# A nanobody against RusA, residue by residue

A glutamate on a β-strand of RusA, the crossover junction endodeoxyribonuclease, lies at the center of the site where this nanobody docks. Structures and binding effects here are all computed, with no experimental measurement behind them.

Target sequence: MEVWMPWPPSTNRIWRNVGKRTLLSKEARLFRNRARGELLAQGAANRQLAGRVAVEVVLYPKNGRAFDIDNKLKALLDALTFSRVWLDDGQVDEIRVVRGPQQEEARARVTIMEMAGGEHGHGTGEADGGGDDDA

Starting nanobody: QVQLQESGGGLVQAGGSLRLSCAASGSDPSRYSFGWYRQAPGKEREQVAGILVLGATAYADSVKGRFTISRDNDTVYLQMNSLKPEDTAVYYCAARLPPPPPDPGGTAYWGQGTQVTVSS

Predicted complex (target, then binder):
Amino acid sequence: MEVWMPWPPSTNRIWRNVGKRTLLSKEARLFRNRARGELLAQGAANRQLAGRVAVEVVLYPKNGRAFDIDNKLKALLDALTFSRVWLDDGQVDEIRVVRGPQQEEARARVTIMEMAGGEHGHGTGEADGGGDDDA
Amino acid sequence: QVQLQESGGGLVQAGGSLRLSCAASGSDPSRYSFGWYRQAPGKEREQVAGILVLGATAYADSVKGRFTISRDNDTVYLQMNSLKPEDTAVYYCAARLPPPPPDPGGTAYWGQGTQVTVSS
Repeated sequence: MEVWMPWPPSTNRIWRNVGKRTLLSKEARLFRNRARGELLAQGAANRQLAGRVAVEVVLYPKNGRAFDIDNKLKALLDALTFSRVWLDDGQVDEIRVVRGPQQEEARARVTIMEMAGGEHGHGTGEADGGGDDDA
Repeated sequence: QVQLQESGGGLVQAGGSLRLSCAASGSDPSRYSFGWYRQAPGKEREQVAGILVLGATAYADSVKGRFTISRDNDTVYLQMNSLKPEDTAVYYCAARLPPPPPDPGGTAYWGQGTQVTVSS
């Protein structure tokens, strides 16, 4: 499965303090809502992938300014979980993130490969032949 | 489209090792993700390992820690260590383009299969 996601906030910008409370920042809320809408429009939301997953992320910046690629992952993974693309990000066995070439609009491309979960003897026939599952 | 040819199957004693190879040819094999599948007699075909375009991997629980999928250019490998009699099956290589989300599967291209037999 391959989806496009909006440019995520850096991990240190996800939360803000309001008095004694920690809340999602405005930037993080806007990102999460936009990501959910785009994942829904792409048919990826509510897929509820339950098996082990491998994930690849290509980050396409809009300019040549430096950014830390590992700081972009948390918001992307949280948005995938919030949008019920999968059940929990603990399903991810391997993730790779790379810096892609500059583009006019900053975006992320996310590719997800699901392995069939531990239901092989019980879920007879659904994981047949191609490793293609209709979610 | 791509064409796949497996090799490296055979007979091995329990606890032994084999290395399967899958040679990919045709239109731009570098765009494909790859998987190794197996089918034992009387059982359904199951995916045992997969590798994405950038090299991220996933494994079935039954083989994790014993099998390693890897890719070198247009050849995909499955290193199988600590083999057990229950690993006896025909092993298939498959190639797939990740489809847009409305089509969760996409088209898979299959090799002919190679027999792996693990004696006790």

Numbering is sequential along each chain and follows no antibody scheme. The glutamate is target E56, and the binder's CDR2 backbone hydrogen-bonds to it and to nearby target E94 and R96. CDR3 lies against target E2, V3, Q42 and R47, while the framework reaches target M115 and D93. Each trial changes the parent, the best design so far.

## Trial 1: T57→I and G105→S

With T57→I and G105→S, predicted affinity is compromised. In CDR2, T57 hydrogen-bonds to target E94 through both backbone and side chain. Isoleucine, lacking a hydroxyl, keeps only the backbone bond, and binder V53 also loses its bond to target E56. Position 105 in CDR3 makes no lasting contact either way. The lost polar bonds are a plausible cause, though neither change is tried alone.

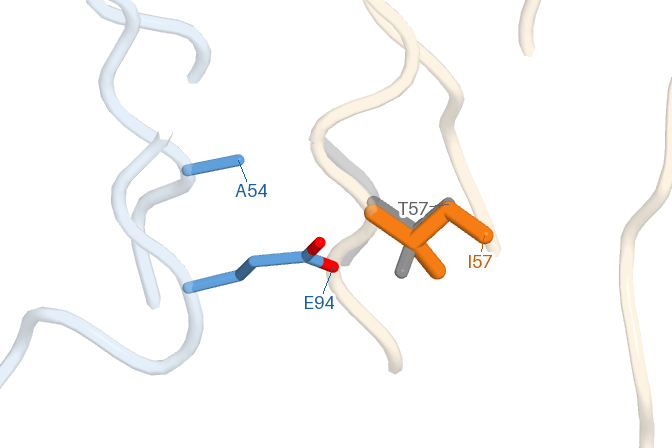
T57→I beside target A54 and E94, with the old side chain gray, the new one orange and target residues blue. Dashes in these pictures mark polar contacts in a single prediction; the text counts only contacts that most of the models share.

## Trial 2: V53→P

V53→P brings a predicted improvement over the parent. In CDR2, the valine's backbone hydrogen-bonds to target E56, whereas proline only grazes it, and binder L52 slips off target T111. These losses do not explain the gain; proline may stiffen the loop in a useful shape. The variant becomes the parent.

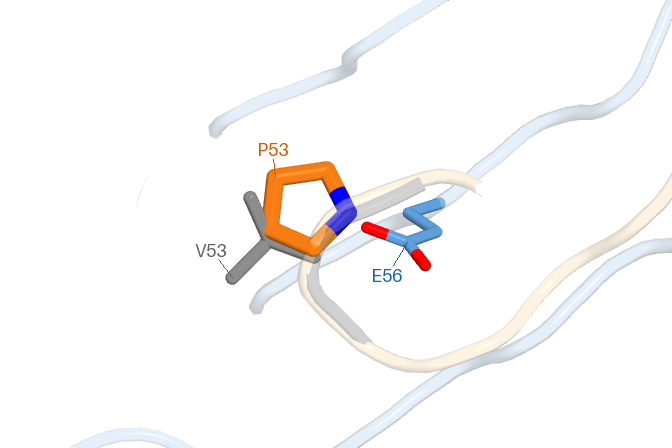
V53→P near target E56.

## Trial 3: G50→N and P98→K

For G50→N with P98→K, the prediction is that binding falls sharply. No reliable pose emerges. In the parent, G50 in CDR2 skims target M113 and M115, and P98 in CDR3 rests on target T111. Both changes add polar side chains, which may be costly to bury, but their effects cannot be separated here.

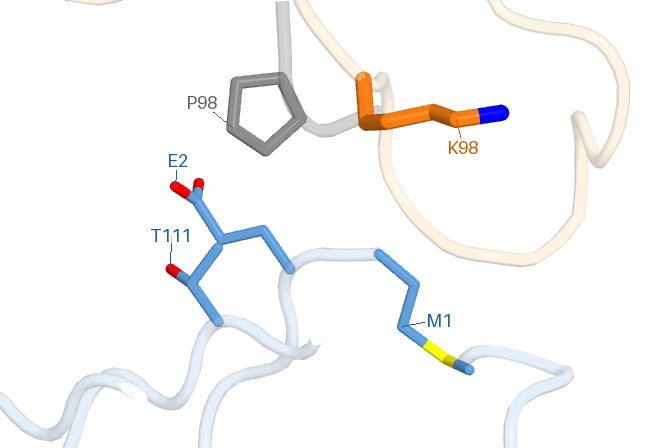
P98→K with target M1, E2 and T111, the variant overlaid on the parent's pose.

## Trial 4: P101→L

The computed verdict on P101→L is detrimental. This CDR3 proline nestles among target M1, V3, Q42, G43 and A44, and leucine retains only Q42. Binder P98 also leaves target T111, and binder P99 loses its main-chain hydrogen bond with target E2. The longer side chain seems to push the loop out of place.

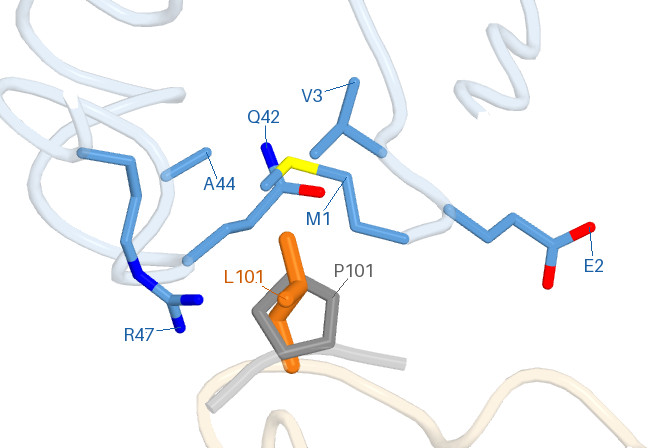
P101→L with target M1, E2, V3, Q42, A44 and R47, the parent overlaid on the new pose.

## Trial 5: L52→P and A58→H

Relative to the parent, L52→P with A58→H is predicted to strongly disfavor the complex. The binder finds no dependable placement. In the parent's CDR2, L52 covers target A54, V55, E56 and M113, and A58 sits against target M115. Proline shortens the nonpolar reach and constrains the backbone, while histidine adds bulk; either could be responsible.

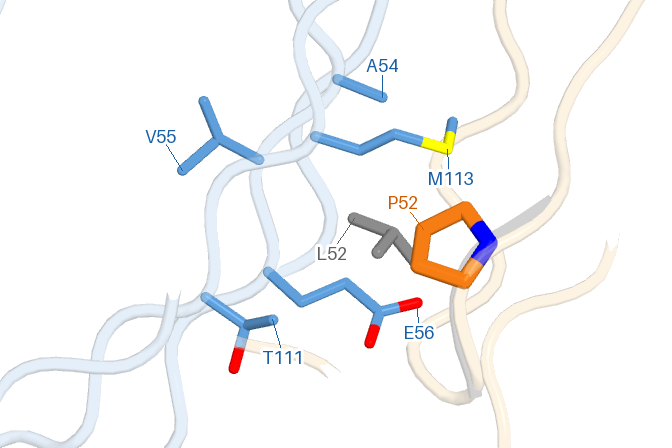
L52→P with target A54, V55, E56, T111 and M113, the variant overlaid on the parent's pose.

## Trial 6: L52→K and G55→E

L52→K and G55→E send modelled binding far below the parent's. Again the pose is uncertain. Lysine brings charge to the largely nonpolar patch that L52 covers. G55, also in CDR2, hydrogen-bonds through its backbone to target E56 and R96, so a glutamate there could crowd the turn or repel target E56.

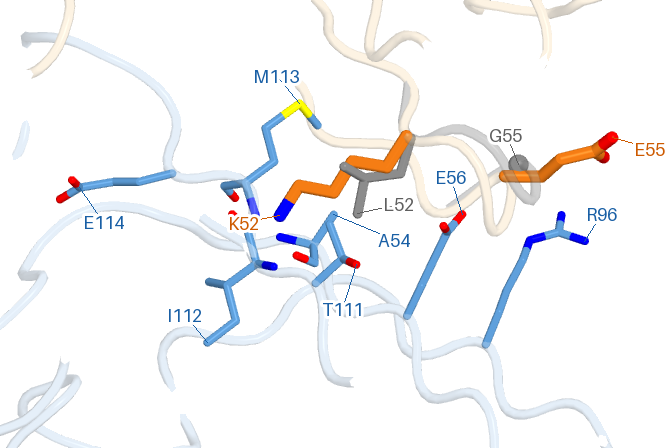
L52→K and G55→E with target A54, E56, R96 and M113 among their neighbors, the variant overlaid on the parent's pose.

## Trial 7: G50→N

With G50→N alone, predicted affinity is severely compromised. No credible pose forms, so this change suffices for a loss like that in trial 3, and the effect of P98→K remains unknown. The methionines that glycine skims, target M113 and M115, probably offer an amide poor hydrogen-bonding partners.

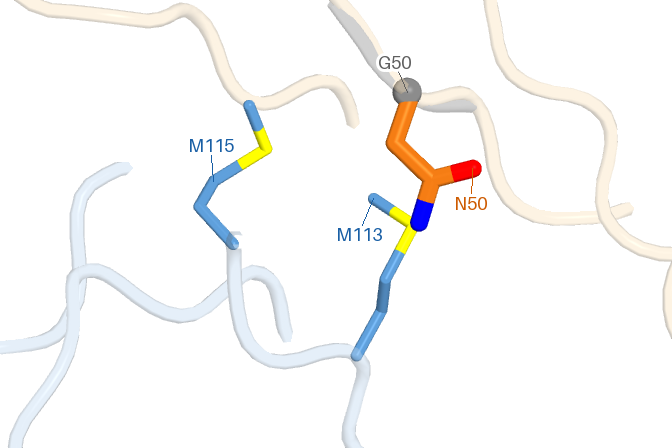
G50→N with target M113 and M115, the variant overlaid on the parent's pose.

## Trial 8: L54→F

L54→F brings a steep predicted decline from the parent. This CDR2 leucine lies against target E56 and V98 and hydrogen-bonds to that glutamate through its backbone. Phenylalanine keeps all of this, reaches target V58 and adds a backbone bond to target R96. The contacts leave the decline unexplained, a reminder that touching more need not mean fitting better.

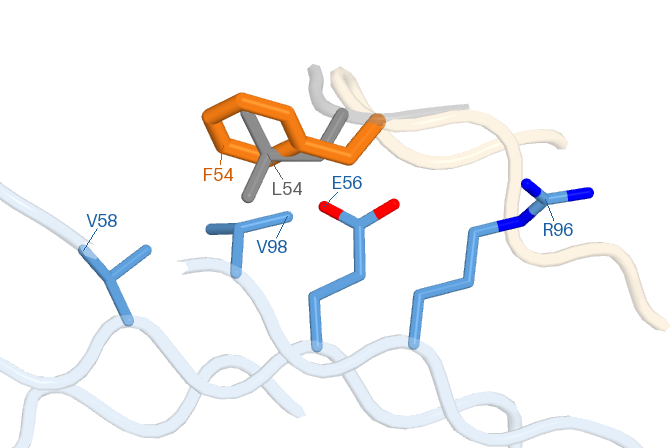
L54→F among target E56, V58, R96 and V98.

## Trial 9: A56→G

For A56→G, the prediction is that binding drops steeply. The variant has no trustworthy pose. Binder A56, in CDR2, fits against target E56, E94 and R96, and its backbone hydrogen-bonds to target E56. Removing its methyl group probably both empties a snug space and loosens the loop.

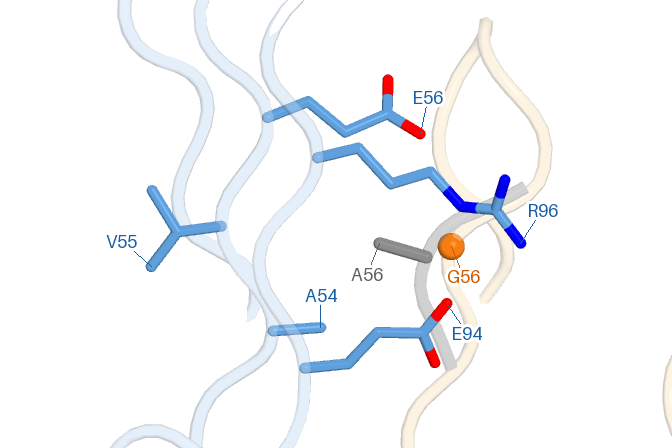
A56→G with target A54, V55, E56, E94 and R96.

## Trial 10: P102→W

The computed verdict on P102→W is inconsequential. Proline and tryptophan alike only brush target Q42 and R47, although binder L52 regains target T111. This CDR3 side chain appears to point mostly away from the target, where extra bulk earns little. The parent stays.

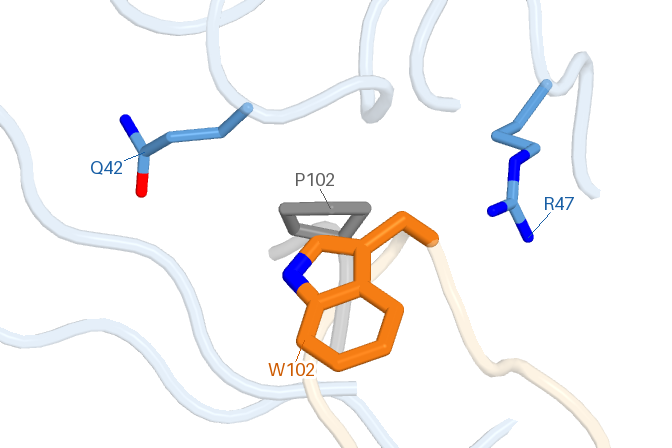
P102→W near target Q42 and R47.

## Trial 11: T57→R and P99→L

Relative to the parent, T57→R with P99→L is predicted to favor the complex. Arginine keeps the backbone bond to target E94, lies along that residue and replaces threonine's side-chain hydrogen bond with a salt bridge, despite the like charge of target R96 nearby. In CDR3, L99 preserves the main-chain bond with target E2. Binder Q47, in the framework, gains a bond to the backbone of target A116, and binder L52 recovers target T111. The salt bridge is an attractive explanation, but neither change is isolated. Both carry forward.

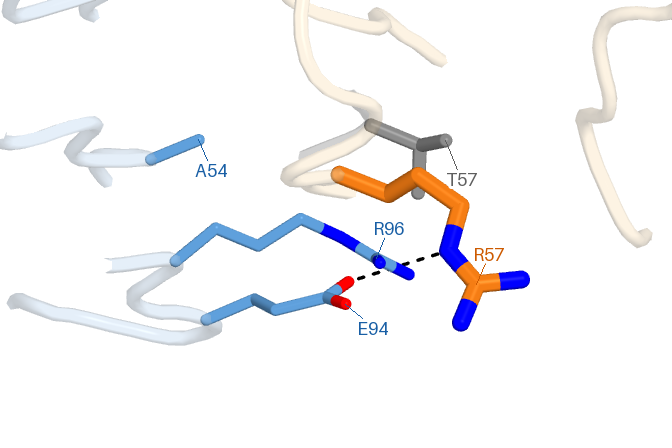
T57→R with target A54, E94 and R96.

## Trial 12: G50→V

G50→V takes modelled binding below the parent's. Valine presses against target M113 and M115, which glycine merely skims, but binder L52 loses target T111. Nonpolar contact suits methionine, so the cost may come from branching close to the CDR2 backbone.

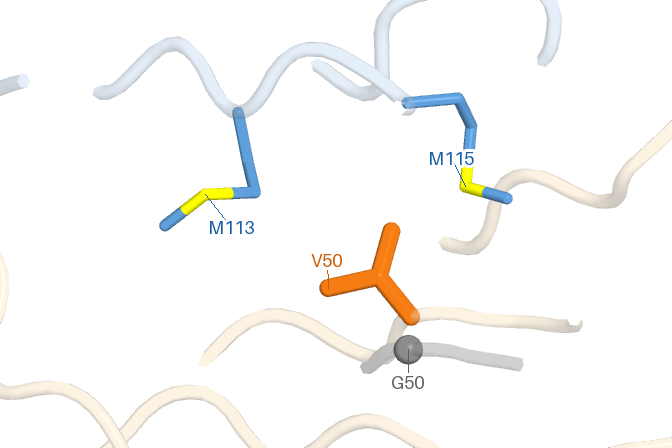
G50→V against target M113 and M115.

## Trial 13: G50→M

With G50→M, predicted affinity is essentially unaltered. Methionine spreads over target V53, A54, M113, E114 and M115, and binder P102 gains a backbone bond to target R47. Binder L52 again loses target T111. A flexible chain may adapt where valine and asparagine cannot, yet it offers no clear advantage, and glycine stays.

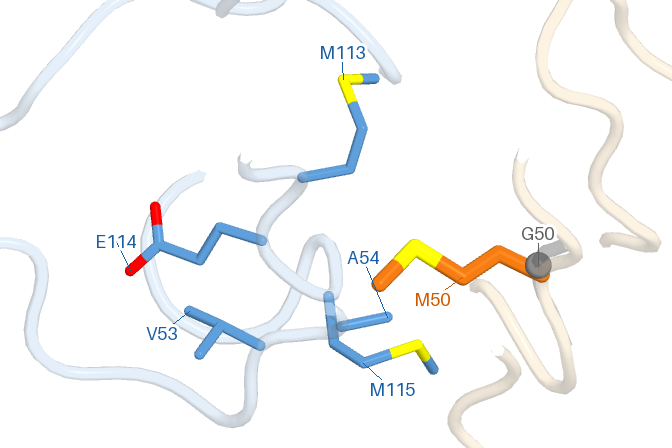
G50→M with target V53, A54, M113, E114 and M115.

## Trial 14: G50→A and L99→F

G50→A with L99→F brings a large predicted decline from the parent. Alanine, like glycine, hardly meets target M113 and M115, and binder L52 once more leaves target T111. F99 loses the main-chain bond with target E2, suggesting that the ring displaces CDR3, though the alanine may share the blame.

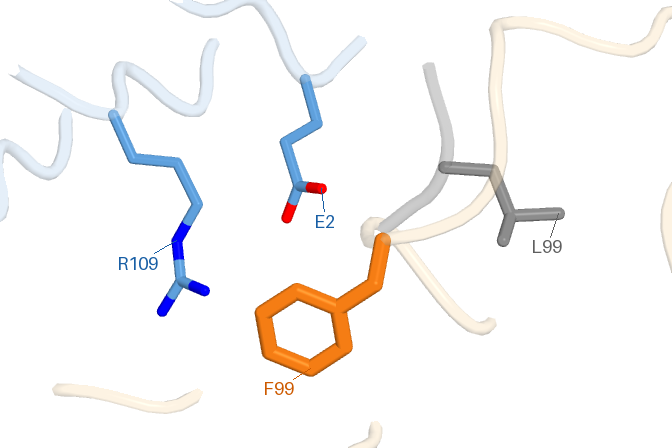
L99→F near target E2 and R109.

## Trial 15: P101→A and P102→G

For P101→A with P102→G, the prediction is that binding rises. A101 retains proline's contacts with target M1 and A44, gives up V3, Q42 and G43, and gains backbone hydrogen bonds to target E2 and R47. G102 forms a main-chain bond with target Q42, where proline only brushed target R47. Replacing prolines frees backbone NH groups, and small side chains may let CDR3 settle closer than leucine did at 101. The pair shares the credit and enters the parent.

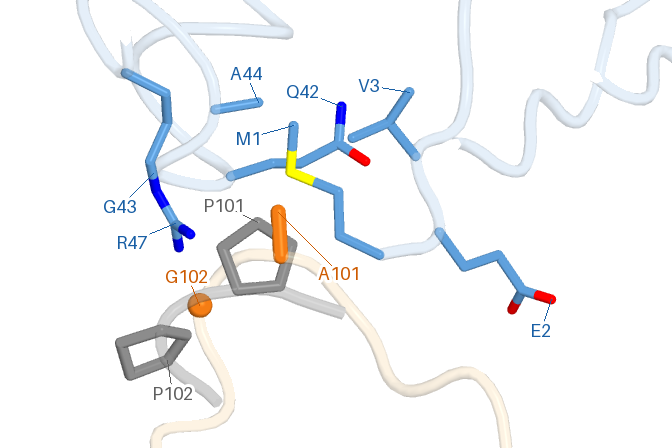
P101→A and P102→G with target M1, E2, V3, Q42, G43, A44 and R47.

## Trial 16: A108→T

The computed verdict on A108→T is neutral. Neither residue at this CDR3 position holds a contact with the target. Elsewhere, binder P98 gains target E2 while binder A56 loses its packing against target E94. The change is not kept.

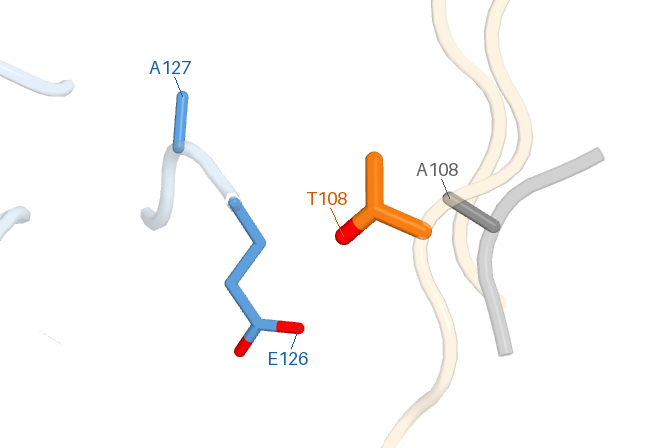
A108→T with target E126 and A127.

## Trial 17: A56→E and Y59→E

Relative to the parent, A56→E with Y59→E is predicted to heavily disfavor the complex. No convincing pose remains. Both changes put CDR2 carboxylates near acidic residues: binder A56 rests against target E56 and E94, and binder Y59 grazes target R52, D93 and M115. Repulsion is plausible, as is crowding at 56, but the two are not tested separately.

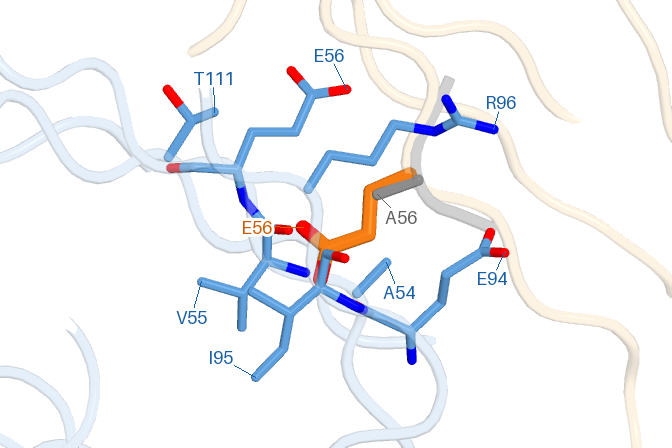
A56→E with target A54, E56, E94 and R96 among its neighbors, the variant overlaid on the parent's pose.

## Trial 18: Y59→M and R96→K

Y59→M and R96→K leave modelled binding about level with the parent's. M59 gains a backbone bond to target D93. In CDR3, binder R96 hydrogen-bonds to the backbone of target D134; lysine bonds to that of D132 instead and leans on D134. Binder P98 also gains target E2. The target's acidic tail seems to accept either cation, and the parent stays.

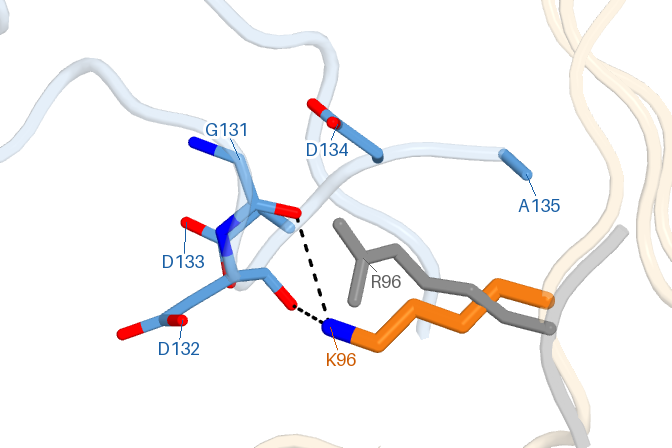
Binder R96→K beside target G131 through A135.

## What RusA asks of a binder

The best design comes from trial 15 and carries V53→P, T57→R, P99→L, P101→A and P102→G. It is predicted to bind far better than the starting nanobody, with a confidently modelled interface.

Final nanobody: QVQLQESGGGLVQAGGSLRLSCAASGSDPSRYSFGWYRQAPGKEREQVAGILPLGARAYADSVKGRFTISRDNDTVYLQMNSLKPEDTAVYYCAARLPLPAGDPGGTAYWGQGTQVTVSS

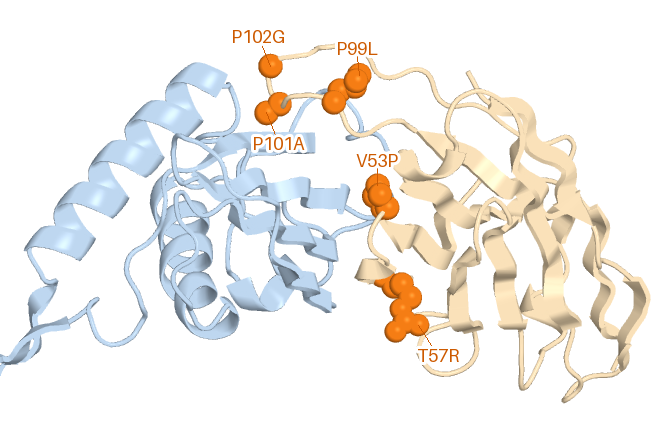
The final complex, with the target pale blue, the binder pale orange and side chains that differ from the start as orange spheres.

The predictions favor a compact CDR2 whose backbone at 54 to 56 hydrogen-bonds to target E56. The best design has leucine at binder 52 on the patch around target A54 and M113, proline at 53, leucine at 54, glycine at 55, alanine at 56 and 58, and arginine at 57 pairing with target E94. Glycine suits binder 50, with methionine tolerated. In CDR3, the predictions favor keeping the main-chain bond from 99 to target E2, along with a small pair at 101 and 102 whose backbone reaches target E2, Q42 and R47.

They disfavor asparagine or valine at binder 50, phenylalanine at 54, glycine at 56 and leucine at 101. Paired changes also caution against acidic CDR2 residues near target E56 and E94, proline or lysine at binder 52, and phenylalanine at 99. Throughout, modelled binding appears to depend more on a well-seated backbone than on added side-chain contact.